Biochemist: The target is the bacterial large ribosomal subunit protein uL18, with this sequence: MSLERKVAQSARRRALRVRGKFKTIGNTLPRVSVFRSSQHMYAQVIDDQAQRTLVSCSSLEFEVSGDKKTVAKAIGLELAKRALEKKIDAAVFDRGQFLYHGRVKALADGLREGGMRI

The starting minibinder is: PPPRAISAKPERDSRGTPAWMVIYEFEGKKRMDAILDPRFMRNGEPDLSASPQRLAEYAASQQ

Predicted complex (target, then binder):
Amino acid sequence: MSLERKVAQSARRRALRVRGKFKTIGNTLPRVSVFRSSQHMYAQVIDDQAQRTLVSCSSLEFEVSGDKKTVAKAIGLELAKRALEKKIDAAVFDRGQFLYHGRVKALADGLREGGMRI
Amino acid sequence: PPPRAISAKPERDSRGTPAWMVIYEFEGKKRMDAILDPRFMRNGEPDLSASPQRLAEYAASQQ
């Protein structure tokens, strides 16, 4: 086996390992889960495979109440901060049955402005 | 002092995932948490026999 062939095989193995890690579909991104009512909002980043909340934030954590969209954006900003502290920089934001405007849009905007890829 | 349950209600998140939504007081602060743990679920839905106080105690223990 020539030296050139051994070098090529080694380079190919390193490339496959890197791409394999980044292309693993089994490592699903965590999910943003939102609960809302007329008075309150709770958002969390959840690991569906482990069935555990990784970080969360609610409207109850804010003394200064503005309109509900302002509070929703504040939740998004704080949730993103907590997620980044745990090395979570991306999540799936599935609004599902909620329309993407109002408080849900404000929450998503806050998450993005806080540095999360949503 | 132990947490004090204020309310516990079945709710669904944006994807429709069911959970217990618990509001409680703990350490002088009002808290709100979603609980999806199977011990408080029956047939994939919130177990209506679950105690609000036990839910609050569980939620507080996870913080």
């Amino acid at each position: 086996m020539s030296l050139e062939r051994k070098v090529a095989q080694s380079a190919r193995r390193r490339a496959l390992r890197v791409r394999g890690k980044f292309k693993t579909i089994g490592n699903t991104l965590p999910r943003v889960s939102v609960f809302r009512s007329s008075q309150h909002m709770y958002a969390q980043v959840i690991d569906d495979q482990a069935q555990r909340t990784l970080v969360s934030c609610s409207s109850l954590e804010f003394e200064v109440s503005g309109d509900k969209k302002t509070v929703a954006k504040a939740i998004g900003l704080e949730l993103a901060k907590r997620a980044l502290e745990k090395k979570i920089d991306a999540a799936v934001f599935d609004r599902g049955q909620f329309l993407y405007h109002g408080r849900v849009k404000a929450l998503a905007d806050g998450l993005r402005e806080g540095g999360m890829r949503i | 002092p132990p947490p004090r349950a204020i309310s516990a209600k079945p709710e669904r998140d944006s994807r429709g995932t069911p959970a217990w939504m618990v509001i409680y007081e703990f350490e002088g602060k009002k808290r709100m948490d979603a609980i999806l743990d199977p011990r408080f679920m029956r047939n994939g839905e919130p177990d209506l026999s679950a105690s609000p106080q036990r839910l609050a105690e569980y939620a507080a223990s996870q913080q």

Structural biologist: Every structure and binding outcome here comes from computational prediction, not from measurement.

Biochemist: What does Asp13→Phe in the binder do to binding?

Structural biologist: Decline, and the predicted drop is large. Asp13, on the binder's first strand, forms a salt bridge with target Arg31, hydrogen-bonds to Ser33 and rests against Phe35. Phenylalanine gives up the polar contacts and lies against target Val34, Phe35, Tyr42 and Gln44, while binder Ala19 and Ala34 lose touch with Phe35. A bulky ring seems a poor replacement for a small hydrogen-bonding group here. The starting design remains our reference, the best so far.

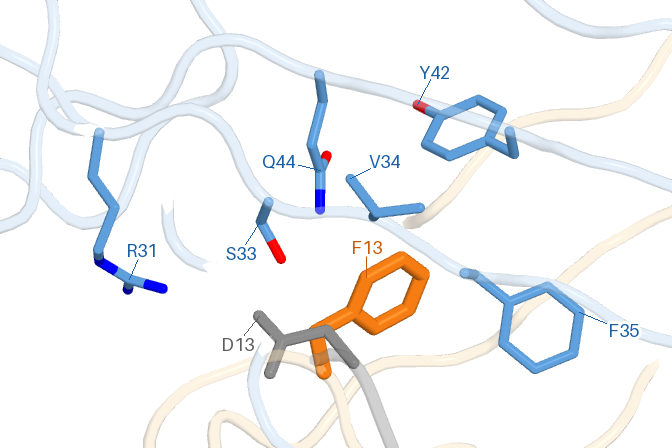
Asp13→Phe, with the old side chain in gray, the new one in orange, and target residues including Arg31, Ser33 and Phe35 in blue. In every panel, a dashed line is a polar contact in that particular model; the text counts only contacts that most of the models share.

Biochemist: Does binding rise after Ser14→Tyr?

Structural biologist: No, it is predicted to stay flat. This binder loop serine hydrogen-bonds to the backbone of target Val34, Asp94 and Gln97. Tyrosine loses the Gln97 bond and contact with Phe98 but reaches Phe93 and Leu99, so gains and losses may cancel.

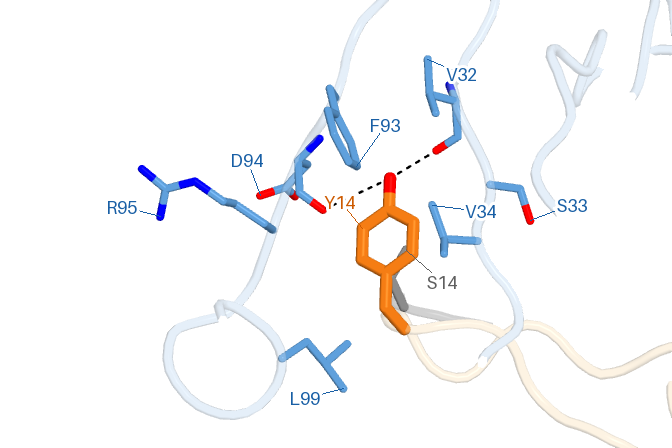
Ser14→Tyr beside target Val34, Phe93, Asp94 and Leu99.

Biochemist: Is Met32→Thr predicted to strengthen or weaken binding?

Structural biologist: To weaken it greatly. Met32, on the binder's third strand, fits against target His40, Tyr42, Ser58 and Leu60. The mutant cannot be placed reliably on the target, so its contacts are unknown. Short, branched threonine probably cannot cover the surface that flexible methionine does.

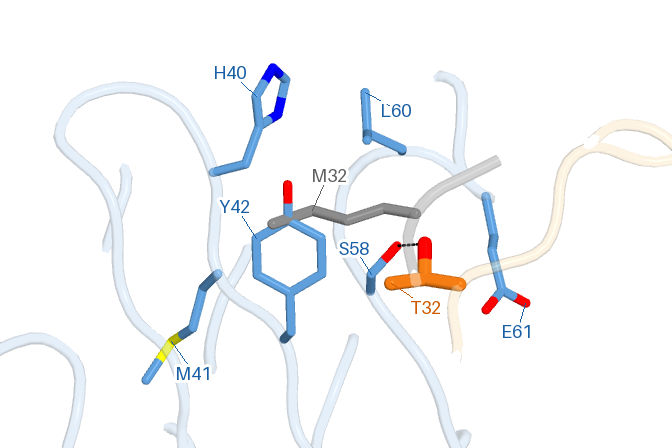
Met32→Thr with target His40, Tyr42, Ser58 and Leu60.

Biochemist: How would you sum up Ala34→Ile?

Structural biologist: As a steep predicted decline. Both residues touch target Phe35 and Tyr42 from the binder's third strand, but with isoleucine, binder Met21 loses contact with Tyr42. Branching next to the backbone may be awkward here, though the contacts alone do not explain so large a drop.

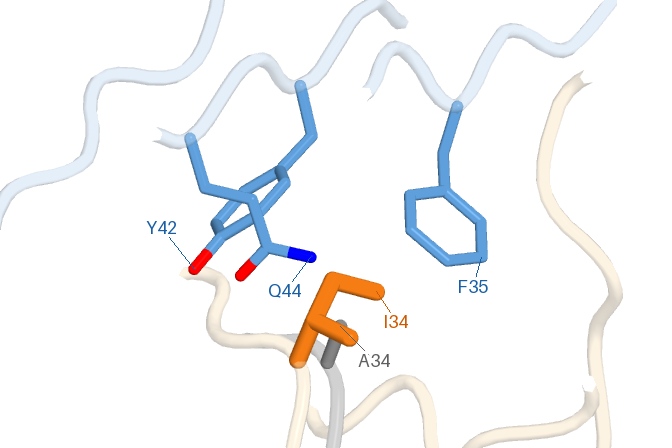
Ala34→Ile with target Phe35, Tyr42 and Gln44.

Biochemist: Does Arg15→Lys raise binding?

Structural biologist: No, computed binding holds level. Arg15, in the binder's loop, forms salt bridges with target Asp48 and Asp94 while lying near the similarly charged Arg31. Lysine stays beside Arg31 and loses the bridges, which suggests they contribute little overall.

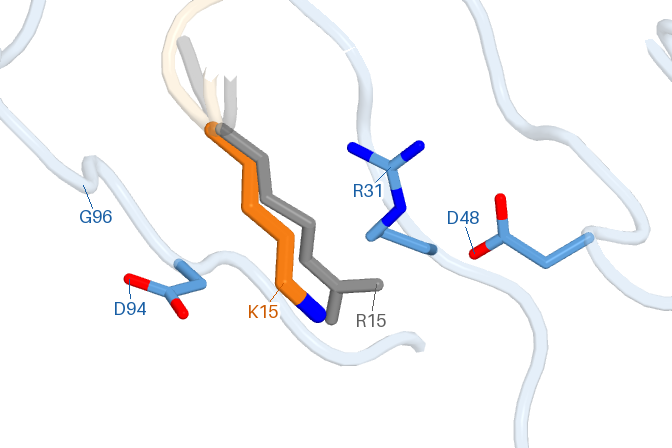
Arg15→Lys with target Arg31, Asp48 and Asp94.

Biochemist: Should Arg54→Glu strengthen or weaken binding?

Structural biologist: Neither; predicted binding is about the same. This position in the binder's helix has no lasting contact with the target before or after, which probably explains why reversing its charge matters little.

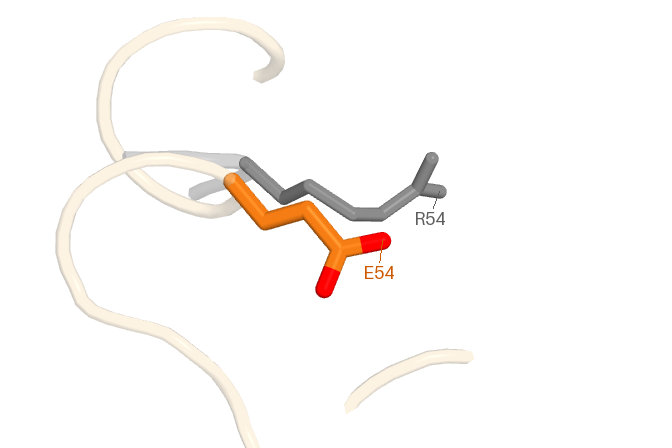
Arg54→Glu, with no target residue near enough to show.

Biochemist: What is the effect of Arg12→Trp in the binder?

Structural biologist: Essentially none is predicted. The first-strand arginine only grazes target Phe35, whereas tryptophan lies against the target's own Arg12 and Ala15. Binder Glu45 gains a salt bridge to target Arg12, but binder Ser14 loses its backbone bond to target Val34. The changes appear to offset each other.

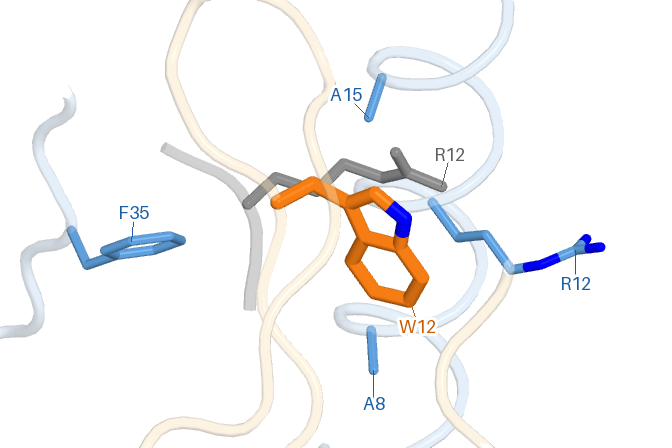
Binder Arg12→Trp, with the old binder overlaid on the new pose, near target Arg12, Ala15 and Phe35.

Biochemist: Does binding go up with Ser14→Leu?

Structural biologist: Yes, it is predicted to rise. Leucine keeps the backbone hydrogen bond to target Val34 and gives up those to Asp94 and Gln97. It nestles against target Val34, Arg36, Phe98 and Val104, and burying that largely nonpolar patch probably outweighs the lost bonds. This mutant becomes the reference.

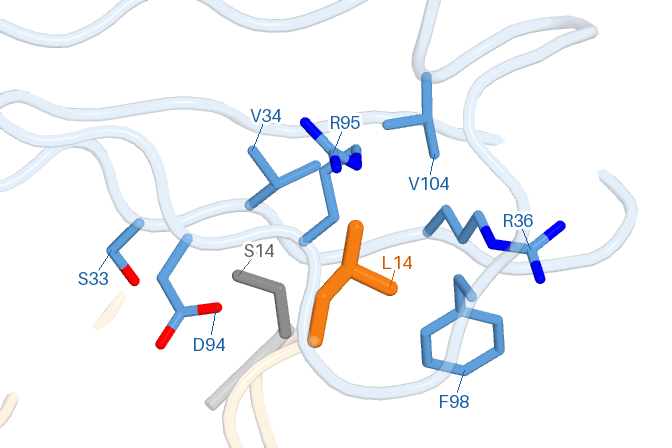
Ser14→Leu among target Val34, Arg36, Phe98 and Val104.

Biochemist: On that background, does Met32→Leu strengthen or weaken binding?

Structural biologist: It is predicted to weaken it sharply. Leucine still touches target His40, Tyr42, Ser58 and Leu60, but hydrogen bonds disappear between binder Thr17 and target Arg31, and between the binder's Ala34 backbone and target Tyr42. I infer that a branched side chain seats the binder differently, so hydrophobicity alone is not enough. Met32 stays.

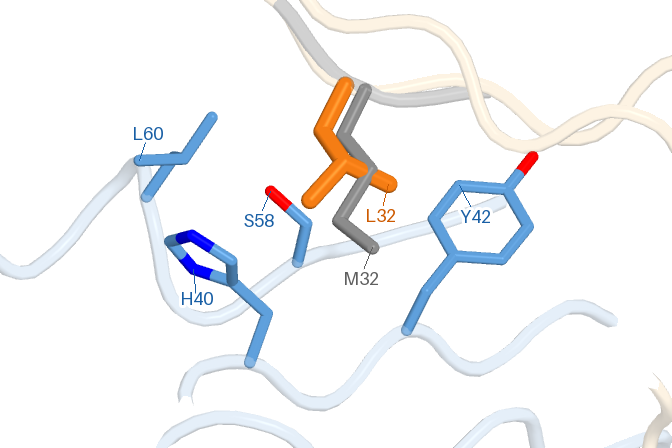
Met32→Leu with target His40, Tyr42, Ser58 and Leu60.

Biochemist: Briefly, what follows from Lys30→Arg?

Structural biologist: No real change in predicted binding. The lysine on the binder's third strand just brushes target Leu60. Arginine makes fuller contact with it, apparently without adding enough to matter.

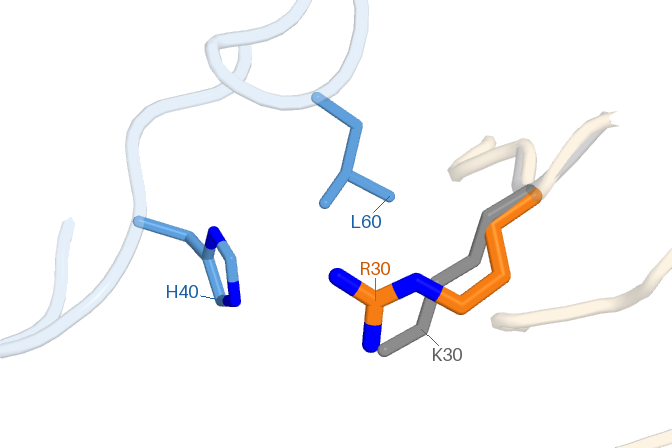
Lys30→Arg near target His40 and Leu60.

Biochemist: Does binding increase after Asp13→His?

Structural biologist: No, it falls a long way in the prediction. Histidine touches target Phe35 and hydrogen-bonds to Gln44, but aspartate's links to Ser33 and Arg31 are gone. Binder Leu14 also loses contact with target Arg36 and Val104. The ring, although polar, may be too large to leave the adjoining loop in place.

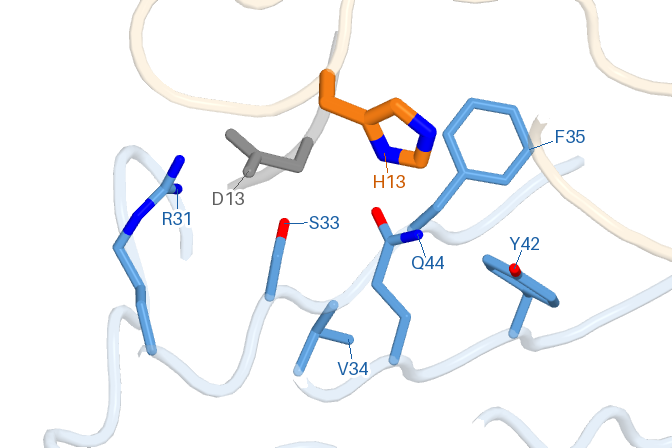
Asp13→His with target Arg31, Ser33, Phe35 and Gln44.

Biochemist: Would Ala19→Tyr make binding stronger or weaker?

Structural biologist: Weaker, by prediction. Ala19, on the binder's second strand, sits against target Phe35, while tyrosine only skims Ser33, Phe35 and Gln44. Binder Asp13 and Ala34 lose their Phe35 contacts, although Met32 gains one. The larger side chain seems to disturb the close fit around that ring.

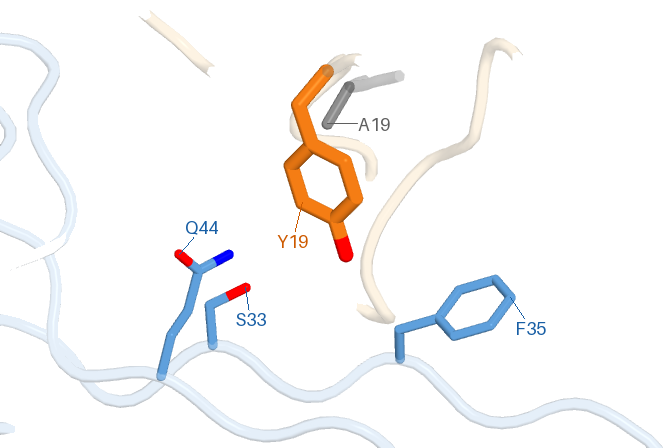
Ala19→Tyr with target Ser33, Phe35 and Gln44.

Biochemist: What is the short verdict on Asp13→Val?

Structural biologist: A large predicted decline. No trustworthy arrangement of the complex emerges, so I cannot describe new contacts. Valine is small, but its side chain cannot hydrogen-bond to target Ser33 as aspartate does, which suggests that compactness alone does not suffice.

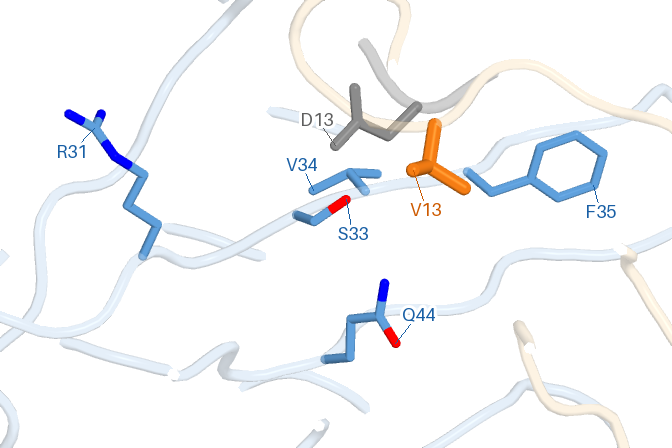
Asp13→Val with target Arg31, Ser33 and Phe35.

Biochemist: Does Asp33→Glu improve binding?

Structural biologist: No, modelled binding stays flat. From the binder's third strand, aspartate hardly reaches target Tyr42 and Ser56, and the longer glutamate hydrogen-bonds to both. However, binder Thr17 loses its bond to target Arg31, and binder Asp13 fits less closely against target Ser33, perhaps cancelling the gain.

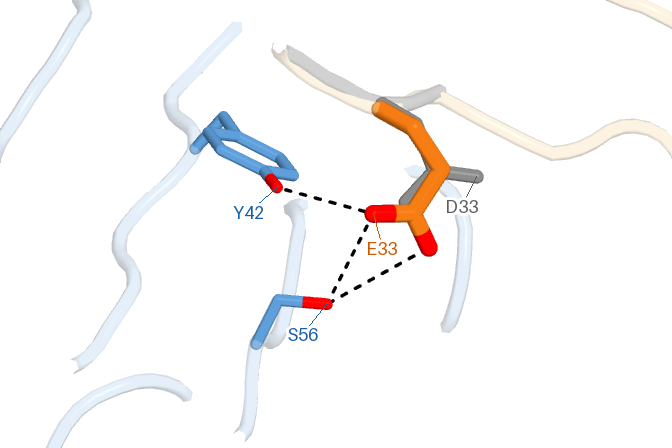
Asp33→Glu with target Tyr42 and Ser56.

Biochemist: Is Asp13→Asn expected to strengthen or weaken binding?

Structural biologist: It is expected to strengthen it. Asparagine keeps the hydrogen bond to target Ser33 and the contact with Phe35, without the Arg31 salt bridge. Binder Arg15 leaves target Arg31 and meets Gly96, possibly easing charge repulsion, and binder Ile23 now touches target Leu60. Since phenylalanine, histidine and valine all fare badly, I infer that this site needs a compact partner for Ser33, with no need for a charge. Asn13 joins Leu14 in the reference.

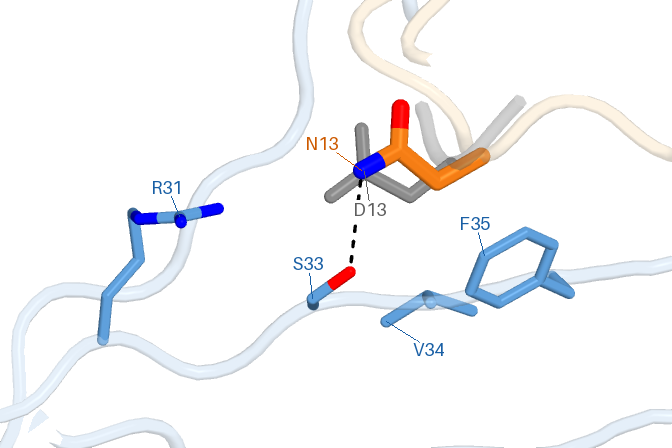
Asp13→Asn with target Arg31, Ser33, Val34 and Phe35.

Biochemist: What comes of Ile35→Val?

Structural biologist: Improvement, as predicted. Neither residue at this third-strand position keeps contact with the target. Elsewhere, binder Lys30 settles against target Leu60 and binder Glu11 leaves target Phe35. These shifts do not clearly explain the gain, which may be indirect. Val35 is carried into the reference.

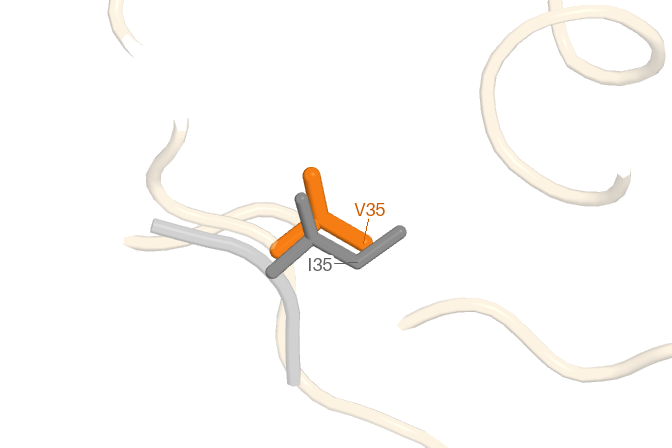
Ile35→Val, with no target residue close enough to draw.

Biochemist: Does binding rise with Ser51→Asp?

Structural biologist: No, the prediction is about the same. Neither serine nor aspartate in this binder loop engages the target consistently, so the added charge presumably has little to act on.

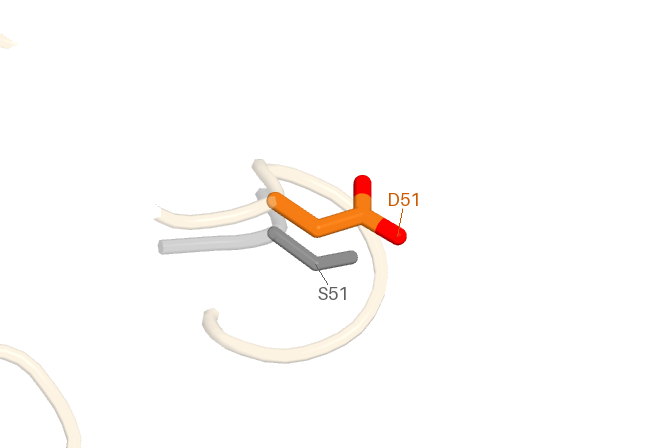
Ser51→Asp, with no target residue within drawing range.

Biochemist: Does Leu14→Ser, restoring the original residue, strengthen or weaken binding?

Structural biologist: It is predicted to weaken it greatly. Serine recovers its hydrogen bonds to the backbone of target Asp94 and Gln97, but gives up leucine's packing against Val34, Arg36 and Val104. Binder Arg15 also returns beside the positive target Arg31. This supports the idea that filling the nonpolar patch is worth more than those bonds.

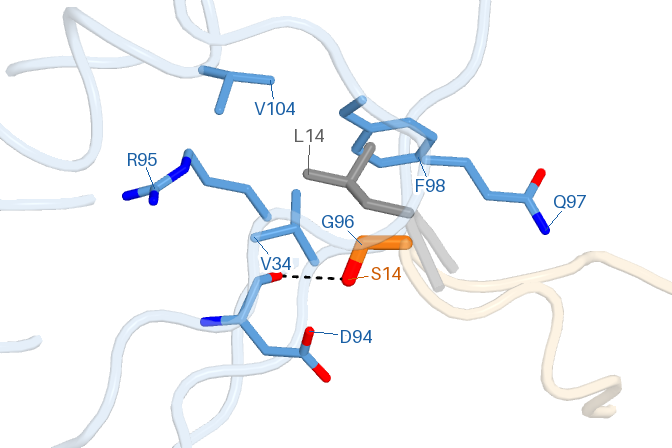
Leu14→Ser with target Val34, Asp94, Gln97, Phe98 and Val104.

Biochemist: What consequence does Ala34→Met have?

Structural biologist: None to speak of in the prediction. Methionine touches target Phe35 and Tyr42 as alanine does, while binder Met21 loses both contacts. The flexible newcomer may stand in for Met21. That suggests isoleucine's difficulty here lies in its branching more than its size. The reference keeps Ala34.

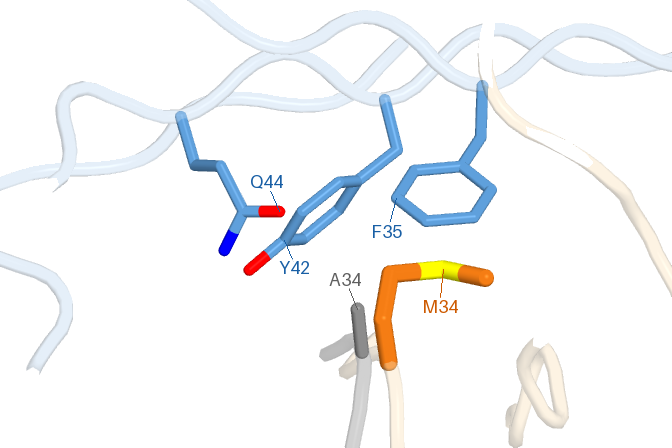
Ala34→Met with target Phe35, Tyr42 and Gln44.

Biochemist: Which design comes out best overall?

Structural biologist: The one carrying Asp13→Asn + Ser14→Leu + Ile35→Val. Its predicted binding is far better than the starting design's, and its interface is modelled with confidence. Its sequence is: PPPRAISAKPERNLRGTPAWMVIYEFEGKKRMDAVLDPRFMRNGEPDLSASPQRLAEYAASQQ

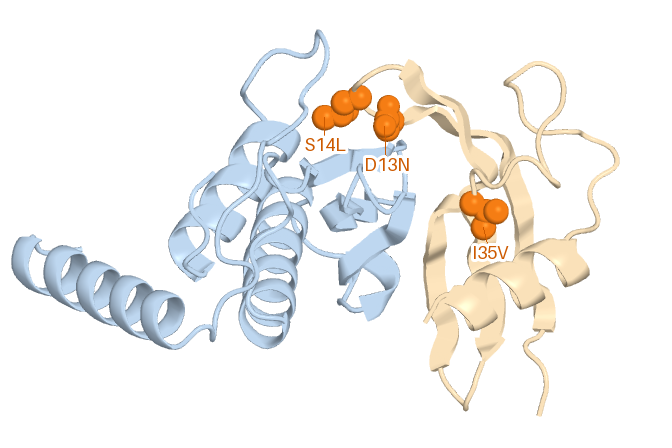
The whole final complex, with the target in pale blue, the binder in pale orange and the side chains that differ from the start as orange spheres.

Biochemist: So what does this target want from a binder?

Structural biologist: The predictions favor binder strands that fit closely over target Phe35 and Tyr42, using Ala19, Met21 and Ala34. Next to them, flexible Met32 spans target His40, Tyr42, Ser58 and Leu60, with binder Ile23 and Lys30 also meeting Leu60. Binder position 13 does best with compact, neutral asparagine bonded to target Ser33. Position 14 does best with leucine, which covers the patch around target Val34, Phe98 and Val104 while keeping its backbone bond to Val34. Valine is favored over isoleucine at binder position 35, for reasons that remain unclear.

In the binder, the predictions argue against rings or valine at 13, serine at 14, tyrosine at 19, and the branched replacements tried at 32 and 34. Extra contacts from positions 12, 30 and 33, and charge changes away from the interface, bring no clear predicted gain.